Mutating a nanobody against a bacterial ArsR-type protein

The target is a bacterial HTH arsR-type domain-containing protein.

Target sequence: MIKSTAQQFPLSESQIALIARALADSRRFRILIQIGDSEQALPCAEVLKVHPVSAATVSHHTKELERAGLIATLREGKYASFMIQREVLHAYARQLMQI

Starting nanobody, numbered sequentially along the chain: QLQLVESGGGLVQPGGSLRLSCEASGFTFRAYAMAWYRQAPGKQRELVAFIRFDGETGFADSVKGRFTISRDNAKNTVYLQMNSLRPEDTAIYYCAKSFYIGGEYVVDYWGKGTPVTVSS

Computed backbone of the complex, before any changes:
Amino acid sequence: MIKSTAQQFPLSESQIALIARALADSRRFRILIQIGDSEQALPCAEVLKVHPVSAATVSHHTKELERAGLIATLREGKYASFMIQREVLHAYARQLMQI
Amino acid sequence: QLQLVESGGGLVQPGGSLRLSCEASGFTFRAYAMAWYRQAPGKQRELVAFIRFDGETGFADSVKGRFTISRDNAKNTVYLQMNSLRPEDTAIYYCAKSFYIGGEYVVDYWGKGTPVTVSS
Repeated sequence: MIKSTAQQFPLSESQIALIARALADSRRFRILIQIGDSEQALPCAEVLKVHPVSAATVSHHTKELERAGLIATLREGKYASFMIQREVLHAYARQLMQI
Repeated sequence: QLQLVESGGGLVQPGGSLRLSCEASGFTFRAYAMAWYRQAPGKQRELVAFIRFDGETGFADSVKGRFTISRDNAKNTVYLQMNSLRPEDTAIYYCAKSFYIGGEYVVDYWGKGTPVTVSS
């Protein structure tokens, strides 16, 4: 086969666990949903408008999502914007469904 | 359909240069880390270089100082510039779409590969 191919189960057990821990907090999950609903990179200011938590709390949650590979963070000077990495979430779900 | 199409491989003399290109489609290119791997005959596929969505790069020790990696998000393309090529760089070079999770890269999707031969 000379065509491009997908890895069937690319995530390790430790990566599965990291993603699971990132998803387990309800505020963090709601932030992920907001980021995923945006067609464009979502500015951090937009997250602060929706969630009644401090900027430090948003920063903590987005760092946990980024460590787990669920979002990409784009920086322009002091401003951060977030894009969902939806295919990480899809790989996670596919691997869970094979249990 | 997700695709990664490599080009730019070929035969080159030691000390020469090649530029590999990988054109991607079927996913939001700018959101993902991209990488080049290589596989020499009889050997395991090994990481050569990566480039993150934010432009951060890294290289295998064996190619540091000789190879550079770049990306053009407007063209959905990642490049590997290979200078000062040596016979040990002979391999099939694969473009890879990668996740970066917990400080580690994991390949989600492989390209078809482009052969590079460095021979006197």

Every structure and effect here comes from a model that predicts and rates the interface, and none is measured.

True or false: A31S, in CDR1, makes the nanobody a weaker binder of the target.

Prediction: True, it becomes weaker. Serine adds a polar hydroxyl to the small side chain of binder Ala31. Neither version can be placed reliably on the target, so contacts cannot explain the loss. The starting sequence remains the working design.

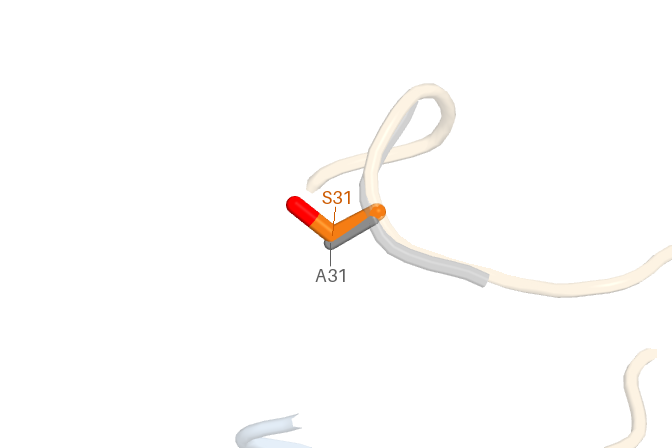
A31S, with the old binder laid onto the new pose, the old side chain gray and the new one orange; target residues, blue in close-ups, are too distant to appear here. The close-ups each come from a single predicted structure, whose polar contacts are dashed; a bond that most other predictions lack is treated as absent in the text.

What is the consequence of Y32F, in CDR1, for target engagement?

Prediction: Probably weaker engagement. Phenylalanine keeps the ring of binder Tyr32 and removes its hydroxyl. That suggests the hydroxyl is useful, although both poses are too uncertain to identify a partner. Tyr32 stays.

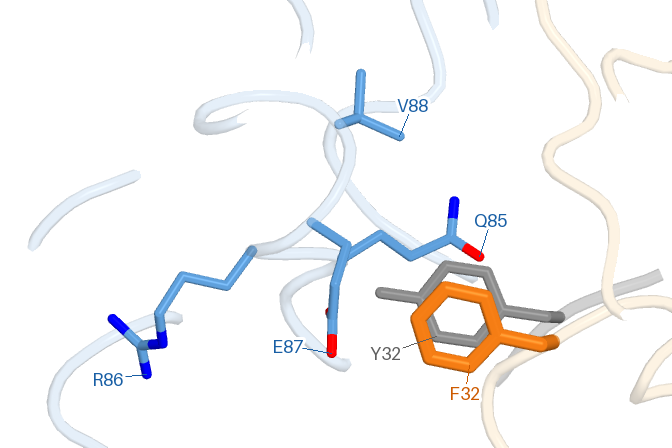
Y32F with target Gln85, Arg86, Glu87 and Val88.

Is the effect of I101T, in CDR3, on affinity positive, negative, or null?

Prediction: Negative. Threonine branches at the beta carbon as isoleucine does, but it is smaller and more polar. Lost hydrophobic surface is a possible cause, with no dependable pose to check it against. The binder keeps Ile101.

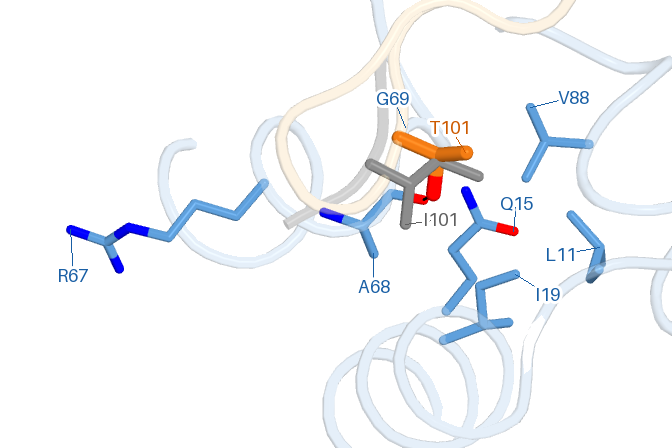
I101T with target residues including Gln15, Ala68 and Val88.

What does F59Y, in CDR2, do to binding?

Prediction: Nothing notable; binding holds steady. The pose with binder Phe59 is uncertain, and Tyr59 makes no lasting contact with the target, so the added hydroxyl appears to have nothing to engage. The mutation is not kept.

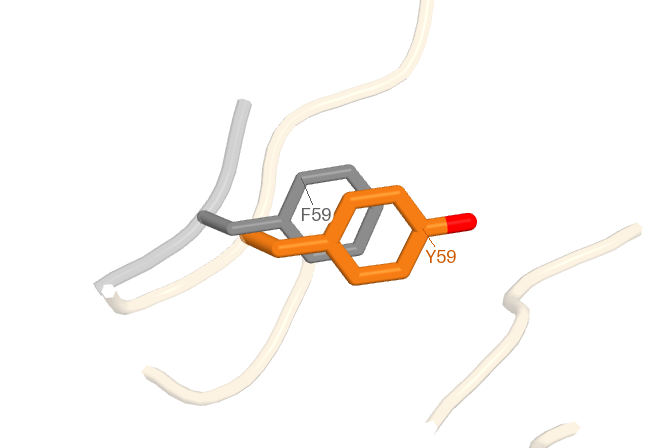
F59Y, with no target residue near enough to draw.

How is binding affected by Y32W, in CDR1?

Prediction: Negatively. Tryptophan offers a larger ring system, and again neither complex is modelled with confidence. Both aromatic replacements lack the hydroxyl of binder Tyr32, which hints that a ring alone is not enough. The working design is unchanged.

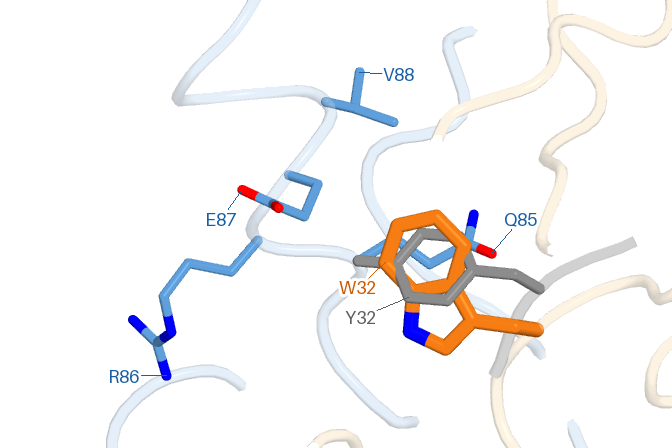
Y32W with target Gln85, Arg86, Glu87 and Val88.

Would the F53Y variant, altered in CDR2, bind the target better or worse than the working design?

Prediction: Far better. With Phe53 the binder has no well-defined position on the target. Tyr53 hydrogen bonds to Glu66 on a target helix and rests against Ala72 and Thr73 on a target strand. The hydroxyl is the only addition, so it plausibly anchors the ring by donating a hydrogen bond to the carboxylate. F53Y enters the working design.

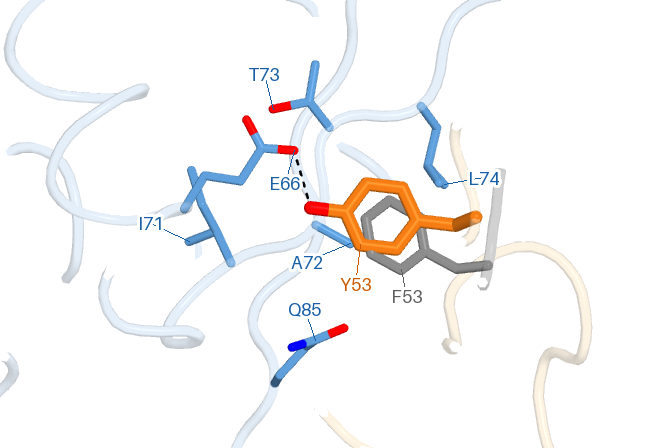
F53Y with target residues including Glu66, Ala72, Thr73 and Leu74.

True or false: Y109F, in CDR3, weakens the nanobody's hold on the target.

Prediction: False; its binding barely shifts. Neither tyrosine nor phenylalanine at binder position 109 keeps in contact with the target, which probably explains why this hydroxyl is dispensable. The working design retains Tyr109.

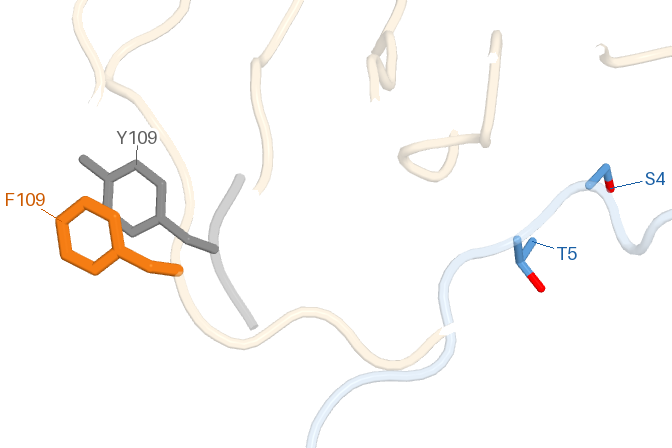
Y109F with target Ser4 and Thr5.

What consequence does G58D, in CDR2, have for target engagement?

Prediction: Probably much stronger engagement. Neither Gly58 nor Asp58 of the binder touches the target consistently, so direct contacts do not explain the gain. Elsewhere, the backbone of binder Ala31 gains a hydrogen bond to target Gln85. Replacing a flexible glycine might steady the region around CDR2, but that is conjecture. G58D joins F53Y in the working design.

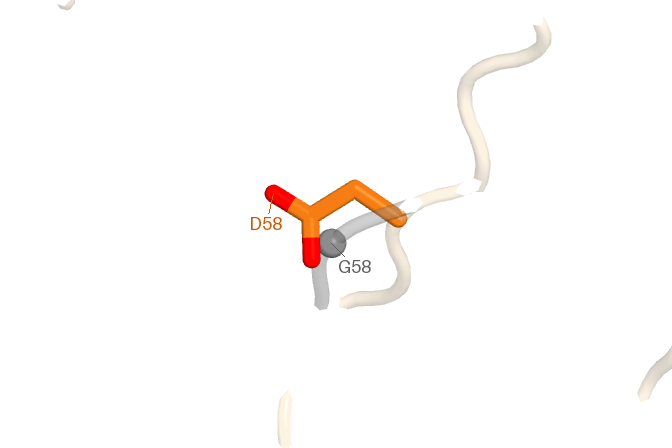
G58D, with no target residue close enough to show.

Is the effect of R30L, in CDR1, on affinity positive, negative, or null?

Prediction: Negative. Binder Arg30 lies against target Leu74, as does the leucine replacing it, so the contact changes fall elsewhere. Target Gln85 loses its hydrogen bond to the binder's Ala31 backbone and its packing with binder Tyr32, while binder Glu104 loses a hydrogen bond to target Ser12. New contacts from binder Val106 to target Gln7 and Gln8 apparently do not compensate. Arg30 stays.

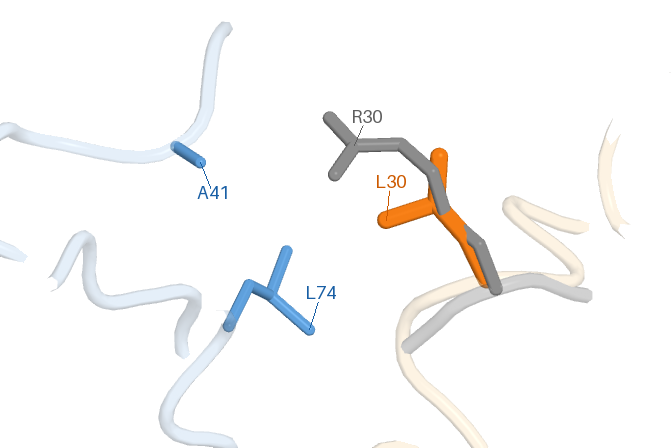
R30L with target Ala41 and Leu74.

What does I101Y, in CDR3, do to binding?

Prediction: It weakens binding greatly. In the working design, Ile101 nestles among the target's helical residues Gln15, Ala68 and Val88, and its backbone hydrogen bonds to Gln15. With tyrosine, the binder can no longer be placed reliably. The long, rigid ring may not fit the space that isoleucine fills, and the mutation is dropped.

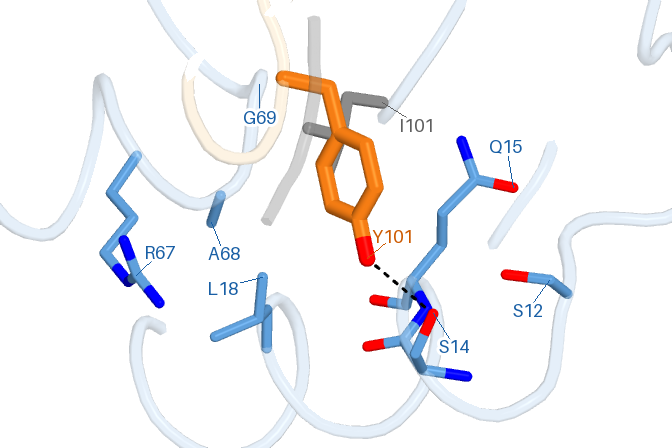
I101Y with target residues including Gln15, Leu18, Arg67 and Ala68.

How is binding affected by R52F, in CDR2?

Prediction: Negatively. Binder Arg52 forms a salt bridge with target Glu66, the same residue that binder Tyr53 engages. Uncharged phenylalanine finds no stable contact, and the hydrogen bond from the binder's Ala31 backbone to target Gln85 also disappears. The lost charge pair is the likeliest cause. Arg52 is retained.

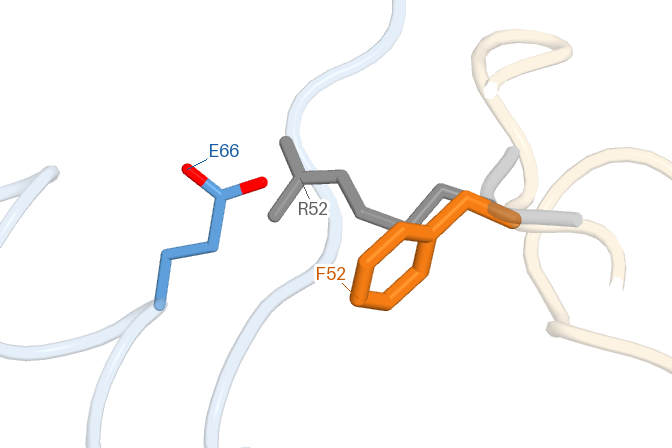
R52F with target Glu66.

Would the I101W variant, altered in CDR3, bind the target better or worse than the working design?

Prediction: Far worse. The fit of binder Ile101 against target Gln15, Ala68 and Val88 gives way to an uncertain pose. Tryptophan has ample hydrophobic surface, so the result suggests that size and shape also matter here. Ile101 remains.

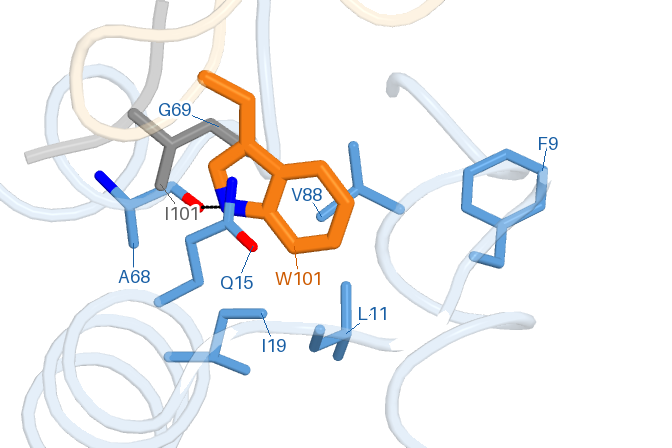
I101W with target residues including Phe9, Gln15, Ala68 and Val88.

True or false: Y109Q, in CDR3, makes the nanobody a weaker binder.

Prediction: False; binding is about the same. Binder Tyr109 now just grazes target Lys3, and glutamine makes no persistent contact, so there seems little to lose. The bond between the binder's Ala31 backbone and target Gln85 vanishes too, at no clear cost, which cautions against crediting it for the effect of G58D. The mutation is not carried forward.

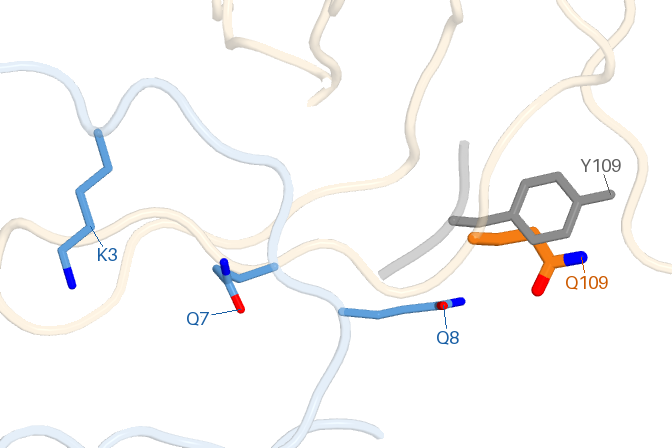
Y109Q with target Lys3, Gln7 and Gln8.

What follows from K97Y, in CDR3, for target engagement?

Prediction: Probably much weaker engagement. Binder Lys97 forms a salt bridge with Glu87 on a target helix, whereas tyrosine only brushes that residue, and the nanobody shifts. Binder Thr28 leaves target Met83, and binder Phe99 leaves target Phe9 and Gln85. In exchange, binder Arg30 meets Met83 and binder Tyr32 hydrogen bonds to the target backbone at Arg86 and Glu87. The salt bridge seems to hold an arrangement that these new contacts cannot replace. Lys97 stays.

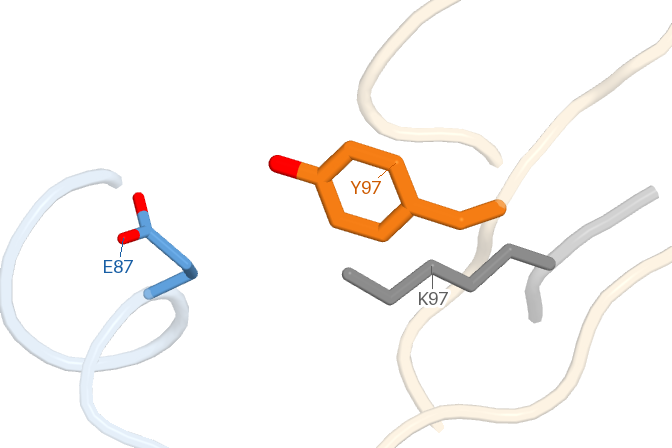
K97Y with target Glu87.

Is the effect of I101S, in CDR3, on affinity positive, negative, or null?

Prediction: Strongly negative. Binder Ile101 fits against target Gln15, Ala68 and Val88, while serine only skims target Gln15, Leu18 and Arg67 and loses the backbone hydrogen bond. The pose moves, breaking the bonds of binder Arg52 and Tyr53 to target Glu66 and parting binder Thr28 from target Met83. A small polar residue probably leaves this site underfilled, in line with the threonine result. The working design is unchanged.

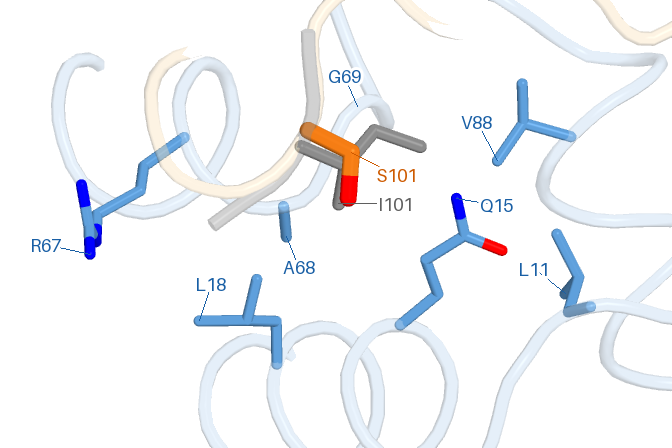
I101S with target residues including Gln15, Leu18, Arg67 and Val88.

What does I101L, in CDR3, do to binding?

Prediction: It weakens binding sharply. Binder Ile101 has defined contacts with target Gln15, Ala68 and Val88, but the leucine design yields no trustworthy pose. Leucine has the same size and similar hydrophobicity, and branches one carbon farther from the backbone. Taken with the other replacements, this suggests that the site needs both the shape and the nonpolar character of isoleucine. Ile101 is kept.

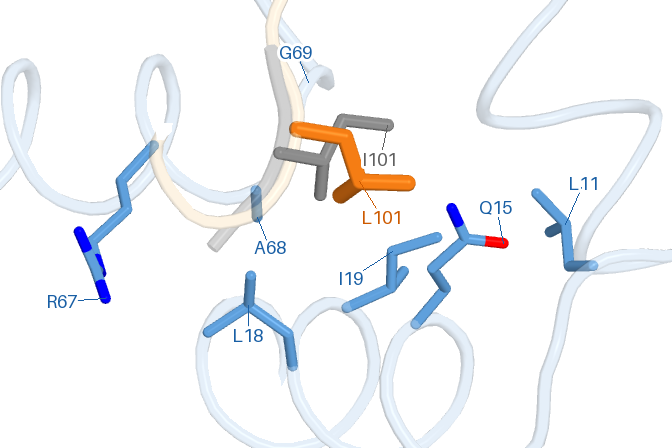
I101L with target residues including Leu11, Gln15, Ile19 and Ala68.

How is binding affected by A31I, in CDR1?

Prediction: Negatively. Binder Ala31 sits against Met83 on a target strand and hydrogen bonds through its backbone to target Gln85. Isoleucine keeps both contacts and also reaches target Leu74, but binder Tyr53 loses its own contact with Leu74. The larger side chain may crowd the tyrosine. Since serine also fares worse, the position seems to prefer a residue that is both small and nonpolar. Ala31 stays.

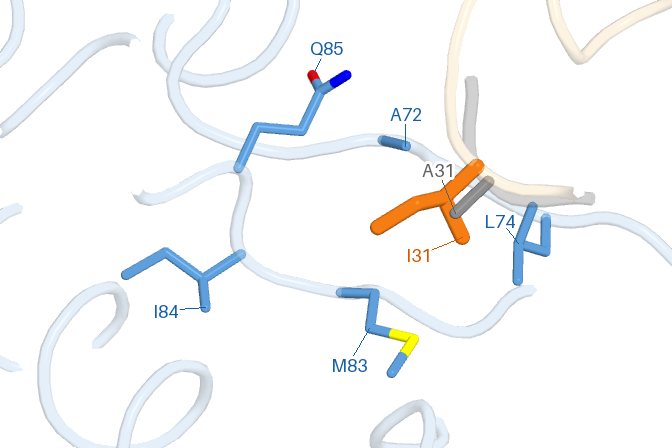
A31I with target residues including Leu74, Met83 and Gln85.

The best design overall is F53Y/G58D. It is predicted to bind far better than the start, and its interface is modelled with moderate confidence.

Final sequence: QLQLVESGGGLVQPGGSLRLSCEASGFTFRAYAMAWYRQAPGKQRELVAFIRYDGETDFADSVKGRFTISRDNAKNTVYLQMNSLRPEDTAIYYCAKSFYIGGEYVVDYWGKGTPVTVSS

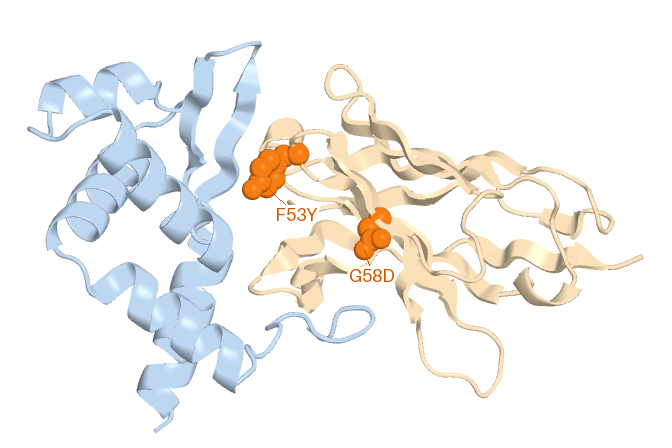
The whole final complex, with the target pale blue, the binder pale orange and the side chains changed by F53Y/G58D as orange spheres.

The predictions favor a binder that supplies partners for two target glutamates. Glu66 takes a positive charge from binder Arg52 and a hydrogen bond from binder Tyr53, whose ring also covers target Ala72, Thr73 and Leu74. Glu87 takes a similar pair, binder Lys97 and Tyr32. Aromatic replacements for the charged residues are disfavored, as is phenylalanine in place of either tyrosine.

They also favor closely fitted nonpolar side chains: isoleucine at binder position 101 against target Gln15, Ala68 and Val88, and alanine at position 31 against target Met83. Aromatic residues, small polar residues and even leucine at 101 lower predicted binding, as do serine and isoleucine at 31. Arginine is preferred to leucine at binder position 30, and aspartate is strongly preferred to glycine at 58 despite making no steady contact.

The modelled interface also includes binder Thr28 on target Met83, binder Phe99, Val106 and Asp108 around target Phe9, and binder Glu104 bonded to target Ser12 and Gln15. No mutation tests these, or whether Asp108 pays a price for lying near the like charge of target Glu87. Binder positions 59 and 109 tolerate the changes tried. Above all, the predictions favor keeping a positive side chain and a tyrosine at each of target Glu66 and Glu87, and avoiding changes to the shape or polarity of binder Ile101.